Nanobody mutations at a helix and loop surface of histidinol-phosphate aminotransferase

The nanobody covered a patch of bacterial histidinol-phosphate aminotransferase where two helices end beside a pair of loops, mixing arginines and leucines with exposed, glycine-rich backbone. All structures and binding effects described here were predicted, and none were measured.

Target sequence: MRQPFTVNTLAQAAAAVAIDLQDEVERRVERTAVERKHVVGELRARGLRVADSQANFCWVELGGRDDRTICDELARRGVIVRAGSALGGPGHLRVTFGTRAENDRFLAALDAALAAGGGDRADRPVSRNR

Starting nanobody: QVQLVETGGGLVQAGGSLRLSCAASGRPIKDYSMAWFRQAPGTEREFVALIHFGGRTKYADSVKGRFVISRDNDKNMAYLQMNSLKSEDTAIYYCGAARYFGPNEEEIKKRVDYWGQGTQVTVSS

The two are predicted to dock like this:
């Protein structure tokens, strides 16, 4: 017998499951890369500097606008990002890429926040949230 | 309230250079994006160049490689260096300011909050 029938069947089933999980991981990585390209491109089109990244997030330089103020305005619009002041990088936001709909909602909220002029670099108290 | 005054316009020969200045008063321009527009007789005011509040620039295709927009936030000034001038560059040039212009070139004009009075540039052949 080529190999124990039960062991070969389990190994073949485990390999099939591992291949399916690998395919799903690759699809998620590809979707993240697509959304990263989209969001970074849209941020740069808005005149913002964005560091190159292969991660599922990026750092956005706000060009002298206050990161806590912008972060608070985004939060009022239901968009949660990390203010750079909380992470040792004042004047920056850390933006995690989501679905296309989530990312486009972030970009629209950012447009409204930047247009309102609420991004002066004034003081940097830590924003408190639950 | 921001007031904008353009200077540096004039008559120049084709192939020549000219530098426009936009002096701002009332508020620091560091909080504003700055743009230049131009209007030739019988045409609508058209976008020329933009410098975002963060320093990134954008140019109309017709001027790319020939014009350079810049700013000096300490002097509250924006500039347009115009090189390799052509007769089709003849126009009144306007400085504009806004807190945020957004990503779309076609929306830049309507987002301008403050306009200067303009300065004439005439390029002779």
């Amino acid at each position: 017998m080529r190999q124990p029938f039960t062991v070969n069947t389990l190994a073949q089933a485990a390999a099939a499951v591992a291949i399916d999980l690998q395919d799903e991981v690759e699809r998620r990585v590809e979707r993240t890369a697509v959304e990263r390209k989209h969001v970074v491109g849209e941020l740069r089109a808005r005149g913002l500097r964005v560091a190159d990244s292969q991660a599922n997030f990026c750092w956005v330089e706000l060009g002298g606008r206050d990161d806590r103020t912008i972060c608070d305005e985004l939060a009022r619009r239901g968009v949660i990002v990390r203010a750079g002041s909380a992470l040792g990088g004042p004047g920056h936001l850390r933006v995690t890429f989501g679905t296309r709909a989530e990312n486009d909602r972030f970009l629209a909220a950012l447009d409204a926040a930047l247009a309102a002029g609420g991004g002066d670099r004034a003081d940097r108290p830590v924003s408190r949230n639950r | 309230q921001v007031q904008l005054v353009e200077t540096g316009g004039g008559l120049v020969q084709a192939g020549g250079s000219l530098r426009l200045s936009c002096a701002a008063s009332g508020r620091p321009i560091k909080d504003y994006s700055m743009a230049w527009f131009r209007q030739a007789p019988g045409t609508e005011r058209e976008f020329v160049a933009l410098i975002h509040f963060g320093g990134r620039t954008k140019y109309a295709d017709s001027v790319k490689g020939r014009f350079v927009i810049s700013r000096d936030n300490d002097k509250n000034m924006a500039y347009l260096q115009m090189n390799s001038l052509k007769s089709e560059d003849t126009a009144i040039y306007y400085c504009g300011a806004a807190r945020y212009f957004g990503p779309n070139e076609e929306e830049i004009k309507k987002r301008v909050d403050y306009w200067g009075q303009g300065t004439q540039v005439t390029v002779s052949s």

Numbering runs sequentially along each chain, without an antibody scheme. Every mutation was in the nanobody, and each round was compared with the parent sequence, meaning the best design up to then.

Round 1 tested p.Tyr100Val in CDR3, and predicted affinity was far lower. Tyr100 had rested against target Arg46, Asp111, Leu114 and Ala115 and hydrogen-bonded to Asp111. The variant could not be placed reliably, perhaps because valine lacks both the reach and the hydroxyl.

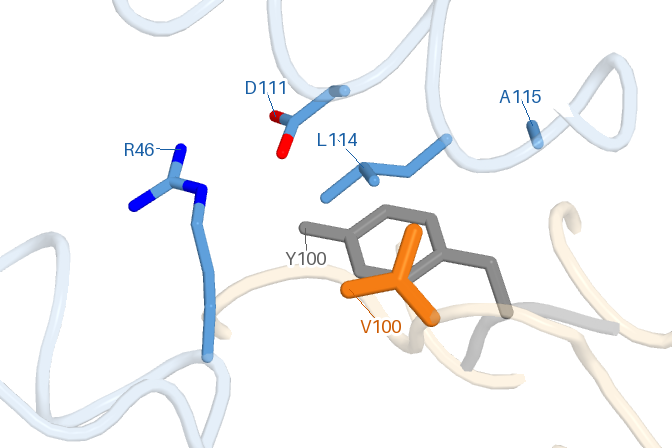
p.Tyr100Val beside target Arg46, Asp111, Leu114 and Ala115, with the old side chain gray, the new one orange and target residues blue. The close-ups each come from a single predicted structure, whose polar contacts are dashed; the text follows the consensus of the predictions, so the two can differ.

In round 2, p.Tyr100Phe underperformed badly in silico, also leaving the binding mode uncertain. Phenylalanine keeps the ring and loses only the hydroxyl, which suggested that the hydrogen bond to target Asp111 mattered.

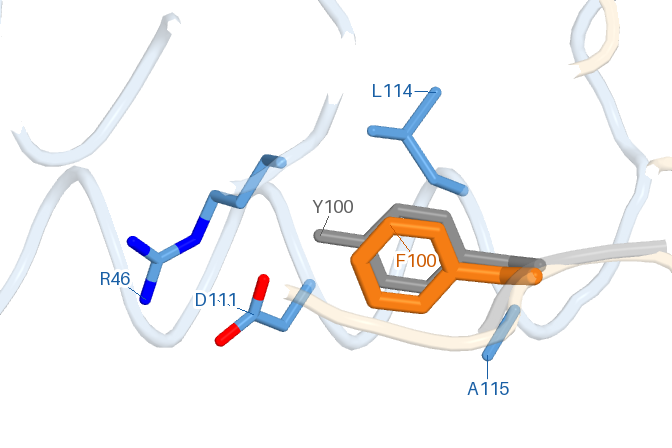
p.Tyr100Phe laid onto the parent pose, near target Arg46, Asp111, Leu114 and Ala115.

Round 3 combined p.Asp31Tyr/p.Gly54Asn and left predicted affinity about the same. In CDR1, Asp31 had made a backbone hydrogen bond to target Arg65, whereas Tyr31 lay against Gly63 and Gly64. In CDR2, Gly54 had only grazed the target, while Asn54 hydrogen-bonded to the backbone of Arg44 and Leu48. The nanobody shifted, and its Arg99 gained a bond to target Gly63, but its Phe53, Arg56 and Pro103 lost contacts. Gains and losses may have cancelled, and the parent stayed.

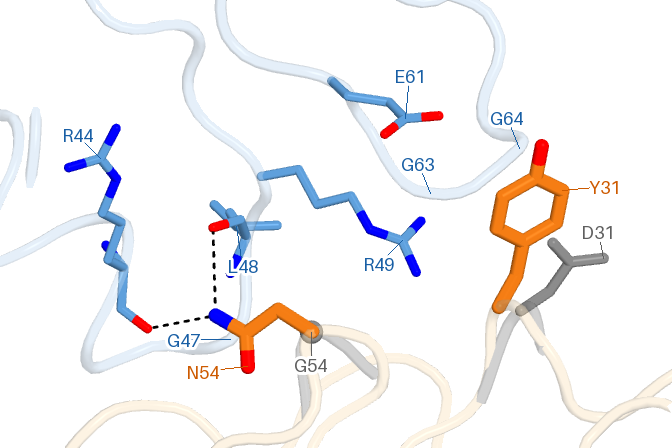
p.Asp31Tyr/p.Gly54Asn near target Arg44, Leu48, Gly63 and Gly64, with the old binder laid onto the new pose.

For round 4, p.Phe53Leu/p.Pro103Tyr was expected to hurt severely. Phe53 in CDR2 had touched target Leu48, Gly63 and Arg65, and Pro103 in CDR3 had sat against Ala45 and Arg46. No dependable complex emerged, and the pairing obscured each mutation's share.

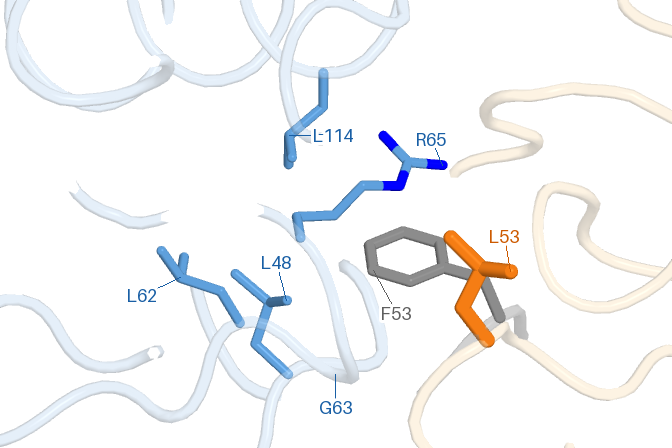
p.Phe53Leu laid onto the parent pose, near target Leu48, Gly63 and Arg65.

Round 5, p.Phe53Leu/p.Pro103Glu, gave much lower predicted affinity and no trustworthy placement. Glutamate might have paired with target Arg46, but any such attraction apparently could not make up for losing the aromatic ring, the rigid proline or both.

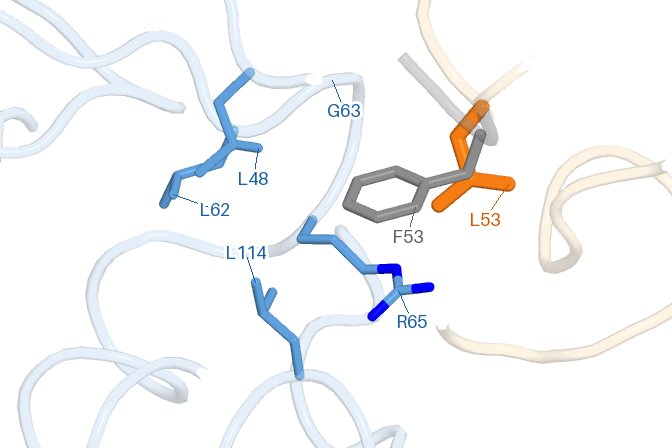
p.Phe53Leu from this pair, laid onto the parent pose beside target Leu48, Leu62, Gly63 and Arg65.

With p.Arg99Lys/p.Tyr100Phe, round 6 underperformed heavily in silico. Arg99 in CDR3 had touched target Gly117 and made a backbone hydrogen bond to Arg65, despite their like charges. The variant's position was unresolved, but Phe100 alone had done that too, so little could be concluded about lysine.

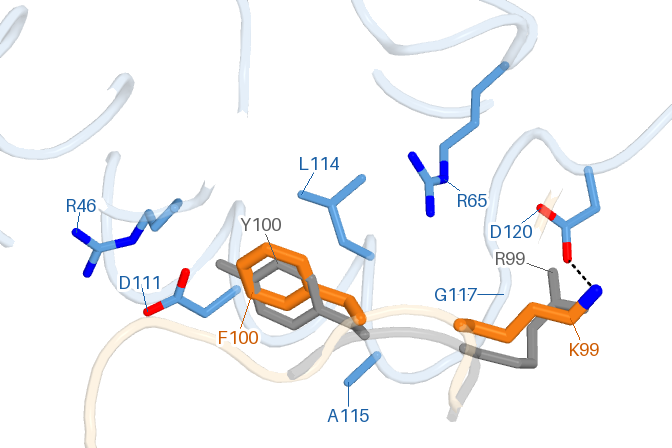
p.Arg99Lys/p.Tyr100Phe near target Arg46, Arg65, Asp111 and Gly117.

Round 7 introduced p.Gly54Asp, and predicted affinity fell sharply. Gly54 had brushed target Gly47, Arg49 and Gly63, while the variant found no reliable fit. Since similarly sized asparagine had been tolerated in round 3, albeit with a second mutation, a negative charge near backbone carbonyls seemed a likelier problem than bulk.

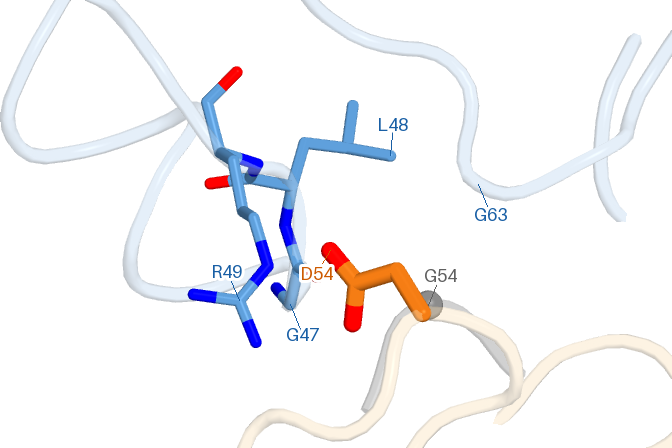
p.Gly54Asp laid onto the parent pose, near target Gly47, Leu48, Arg49 and Gly63.

In round 8, p.Pro103Tyr alone was expected to hurt greatly, and its complex was again uncertain. Proline had offered a compact surface to target Ala45 and Arg46 and probably held CDR3 in shape. This mutation could have accounted for round 4 by itself.

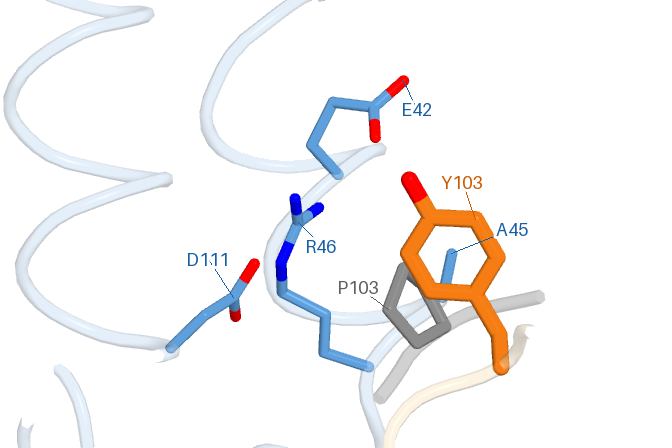
p.Pro103Tyr near target Ala45 and Arg46.

Round 9 tried p.Phe53Trp, which far outperformed the parent in silico. Like phenylalanine, tryptophan touched target Leu48 and Gly63, but it traded Arg65 for Arg49, Glu61 and Leu62. The broader ring plausibly bridged the two target loops better. As the nanobody shifted, its Arg99 gained a hydrogen bond to the target Gly63 backbone and leaned on Arg65, while its Asp31 lost the bond to Arg65 and its Arg56 left Gly47. This became the parent sequence.

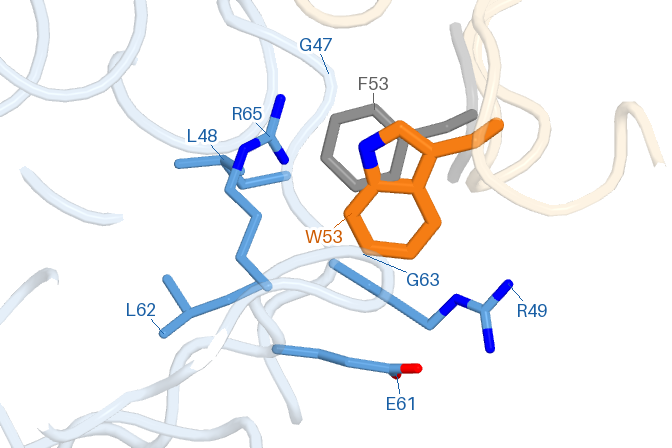
p.Phe53Trp among target Leu48, Arg49, Glu61, Leu62 and Gly63, with the old binder laid onto the new pose.

Round 10, p.Gly26Ser in CDR1, made no clear difference to predicted affinity and was not kept. Neither residue held a lasting contact with the target.

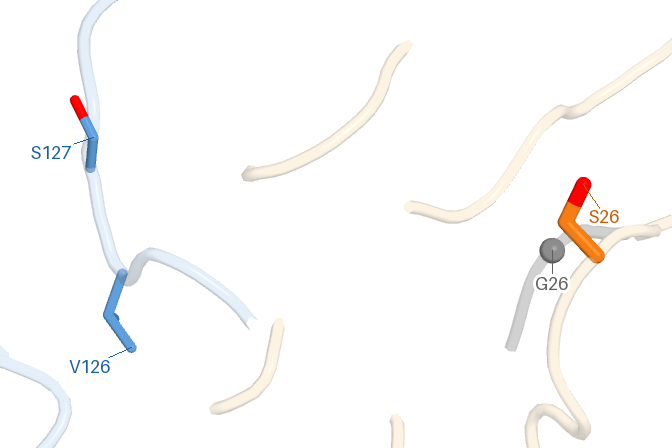
p.Gly26Ser with target Val126 and Ser127.

In round 11, the CDR1 pair p.Arg27Val/p.Lys30Trp was expected to hurt badly. Arg27 had touched Arg124 and Pro125 in the target's tail, while Lys30 had no consistent partner. The variant could not be positioned with confidence, leaving open whether lost tail contacts or a disturbed CDR1 was responsible.

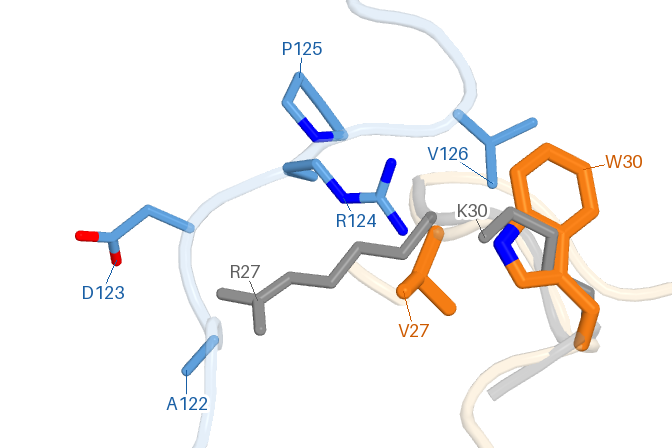
p.Arg27Val/p.Lys30Trp laid onto the parent pose, near target Arg124 and Pro125.

With p.Pro28Tyr in round 12, predicted affinity was essentially unchanged. Neither side chain at this CDR1 position engaged the target steadily, and the parent was retained.

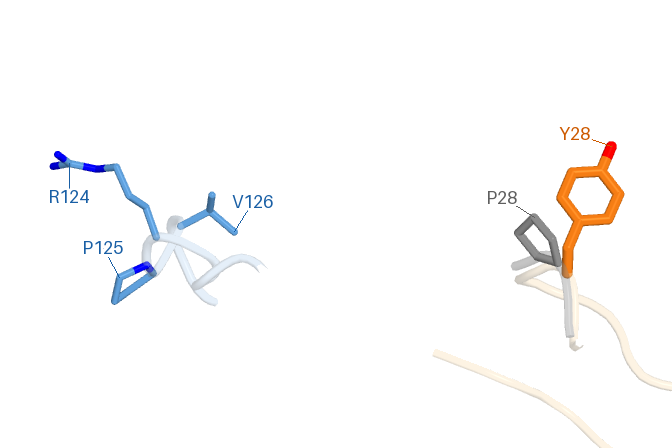
p.Pro28Tyr with target Arg124, Pro125 and Val126.

Round 13 paired p.Asp31Tyr/p.Glu107Asp and outperformed the parent in silico. Asp31 had touched target Gly63 and formed a salt bridge with Arg124. Tyr31 gave up that bridge and covered Gly63 and Gly64, whose bare backbone can suit a flat ring. Position 107 in CDR3 made no stable contact before or after. Tyrosine was therefore the likelier contributor, but it was never tested alone. Both mutations entered the parent sequence.

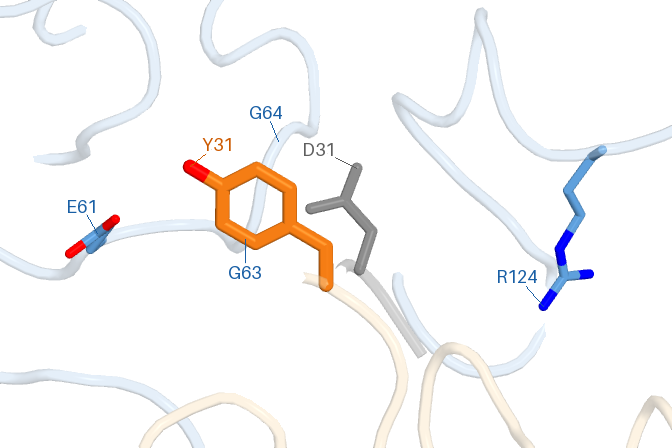
p.Asp31Tyr near target Gly63, Gly64 and Arg124.

For round 14, p.Arg27Lys/p.Trp53Thr, predicted affinity was far lower. Thr53 kept none of tryptophan's contacts with target Leu48, Arg49 and Glu61 through Gly63, and nanobody Tyr31 lost Gly63, although Arg99 gained a contact with target Asp120. Arg27 had no steady partner in this parent and Lys27 only skimmed target Asp123, so the missing ring was the probable cause.

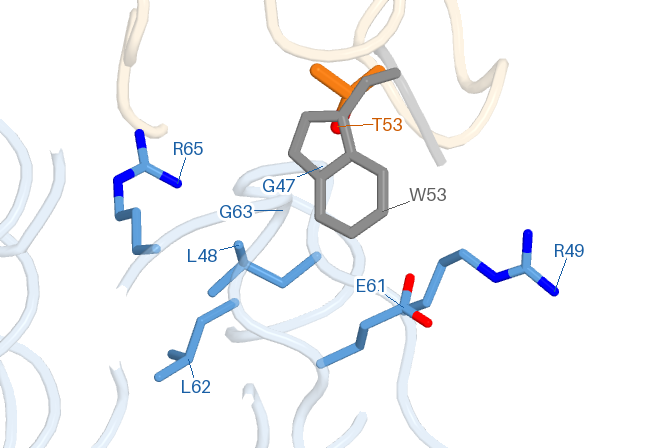
p.Trp53Thr near target Leu48, Arg49, Glu61, Leu62 and Gly63.

Round 15, p.Tyr100Met, underperformed by a wide margin in silico and gave no credible complex. Methionine could in principle reach target Leu114 and Ala115, but like valine and phenylalanine it had no hydroxyl for Asp111.

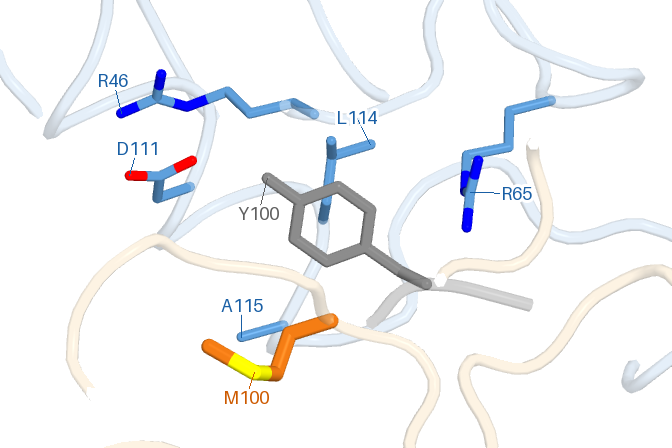
p.Tyr100Met near target Arg46, Asp111, Leu114 and Ala115.

In round 16, p.Arg56Pro in CDR2 was expected neither to help nor to hurt. Proline kept the contact with target Arg44 without the like charge, and nanobody Gly54 gained a backbone hydrogen bond to target Gly47. Those contacts did not explain the absence of a gain, and Arg56 stayed.

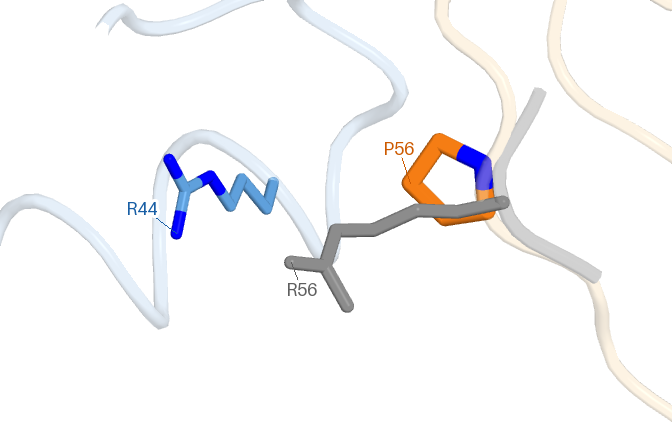
p.Arg56Pro beside target Arg44.

Round 17 tested p.Tyr32Asn/p.Gly54Asp, and predicted affinity was much lower. Position 32 in CDR1 had no persistent target contact either way. Asp54 pressed against target Arg49, which glycine had only grazed, while nanobody Trp53 gained a hydrogen bond to the Gly47 backbone but lost Leu48 and Leu62. Aspartate may have unseated the ring, in keeping with its poor showing in round 7, although Asn32 could also have contributed.

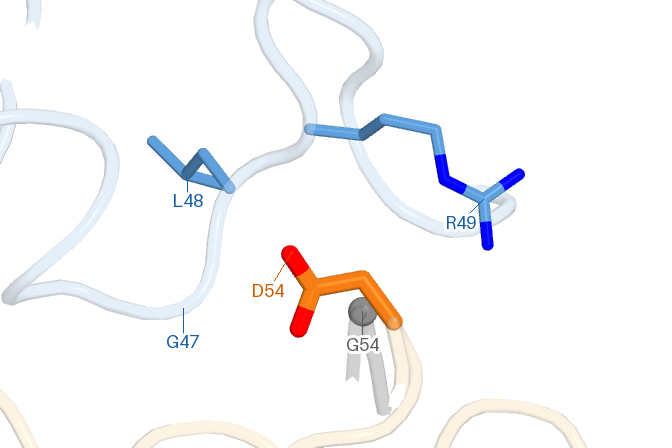
p.Tyr32Asn/p.Gly54Asp, showing position 54 near target Gly47, Leu48 and Arg49.

The best design was the round 13 parent, p.Asp31Tyr/p.Phe53Trp/p.Glu107Asp. It far outperformed the starting nanobody in silico, and its interface was modelled with confidence.

Final nanobody: QVQLVETGGGLVQAGGSLRLSCAASGRPIKYYSMAWFRQAPGTEREFVALIHWGGRTKYADSVKGRFVISRDNDKNMAYLQMNSLKSEDTAIYYCGAARYFGPNEEDIKKRVDYWGQGTQVTVSS

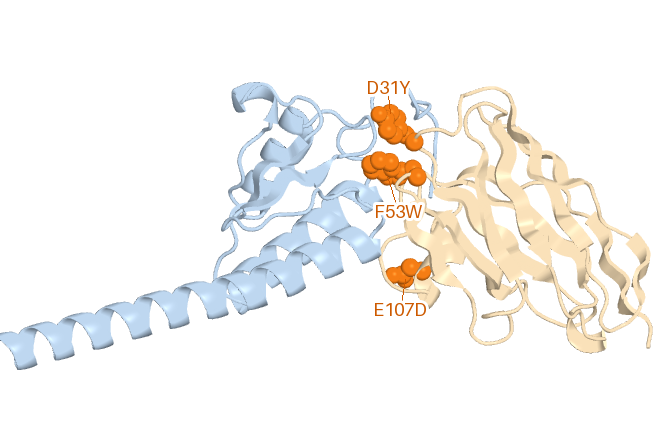
The whole final complex, with the target pale blue, the nanobody pale orange and side chains differing from the start as orange spheres.

For this target, the predictions favored two aromatic anchors on the nanobody: tryptophan at 53, spanning target Leu48, Arg49 and Glu61 through Gly63, and tyrosine at 100, lying against Arg46, Leu114 and Ala115 with its hydroxyl bonded to Asp111. They also favored compact proline at 103 beside target Arg46 and, less certainly, tyrosine at 31 over Gly63 and Gly64. Nanobody His52 touched target Gly47, and nanobody Arg99 hydrogen-bonded to Gly63 and Arg65 and formed a salt bridge with Asp120, though neither was varied alone.

Nanobody positions 26, 28 and 56 tolerated the substitutions tried. The predictions argued against removing the hydroxyl at 100, placing tyrosine at 103 or aspartate at 54 and, from paired mutations only, shrinking the side chain at 53. Despite the target's many arginines, no variant that added an acidic residue was expected to help.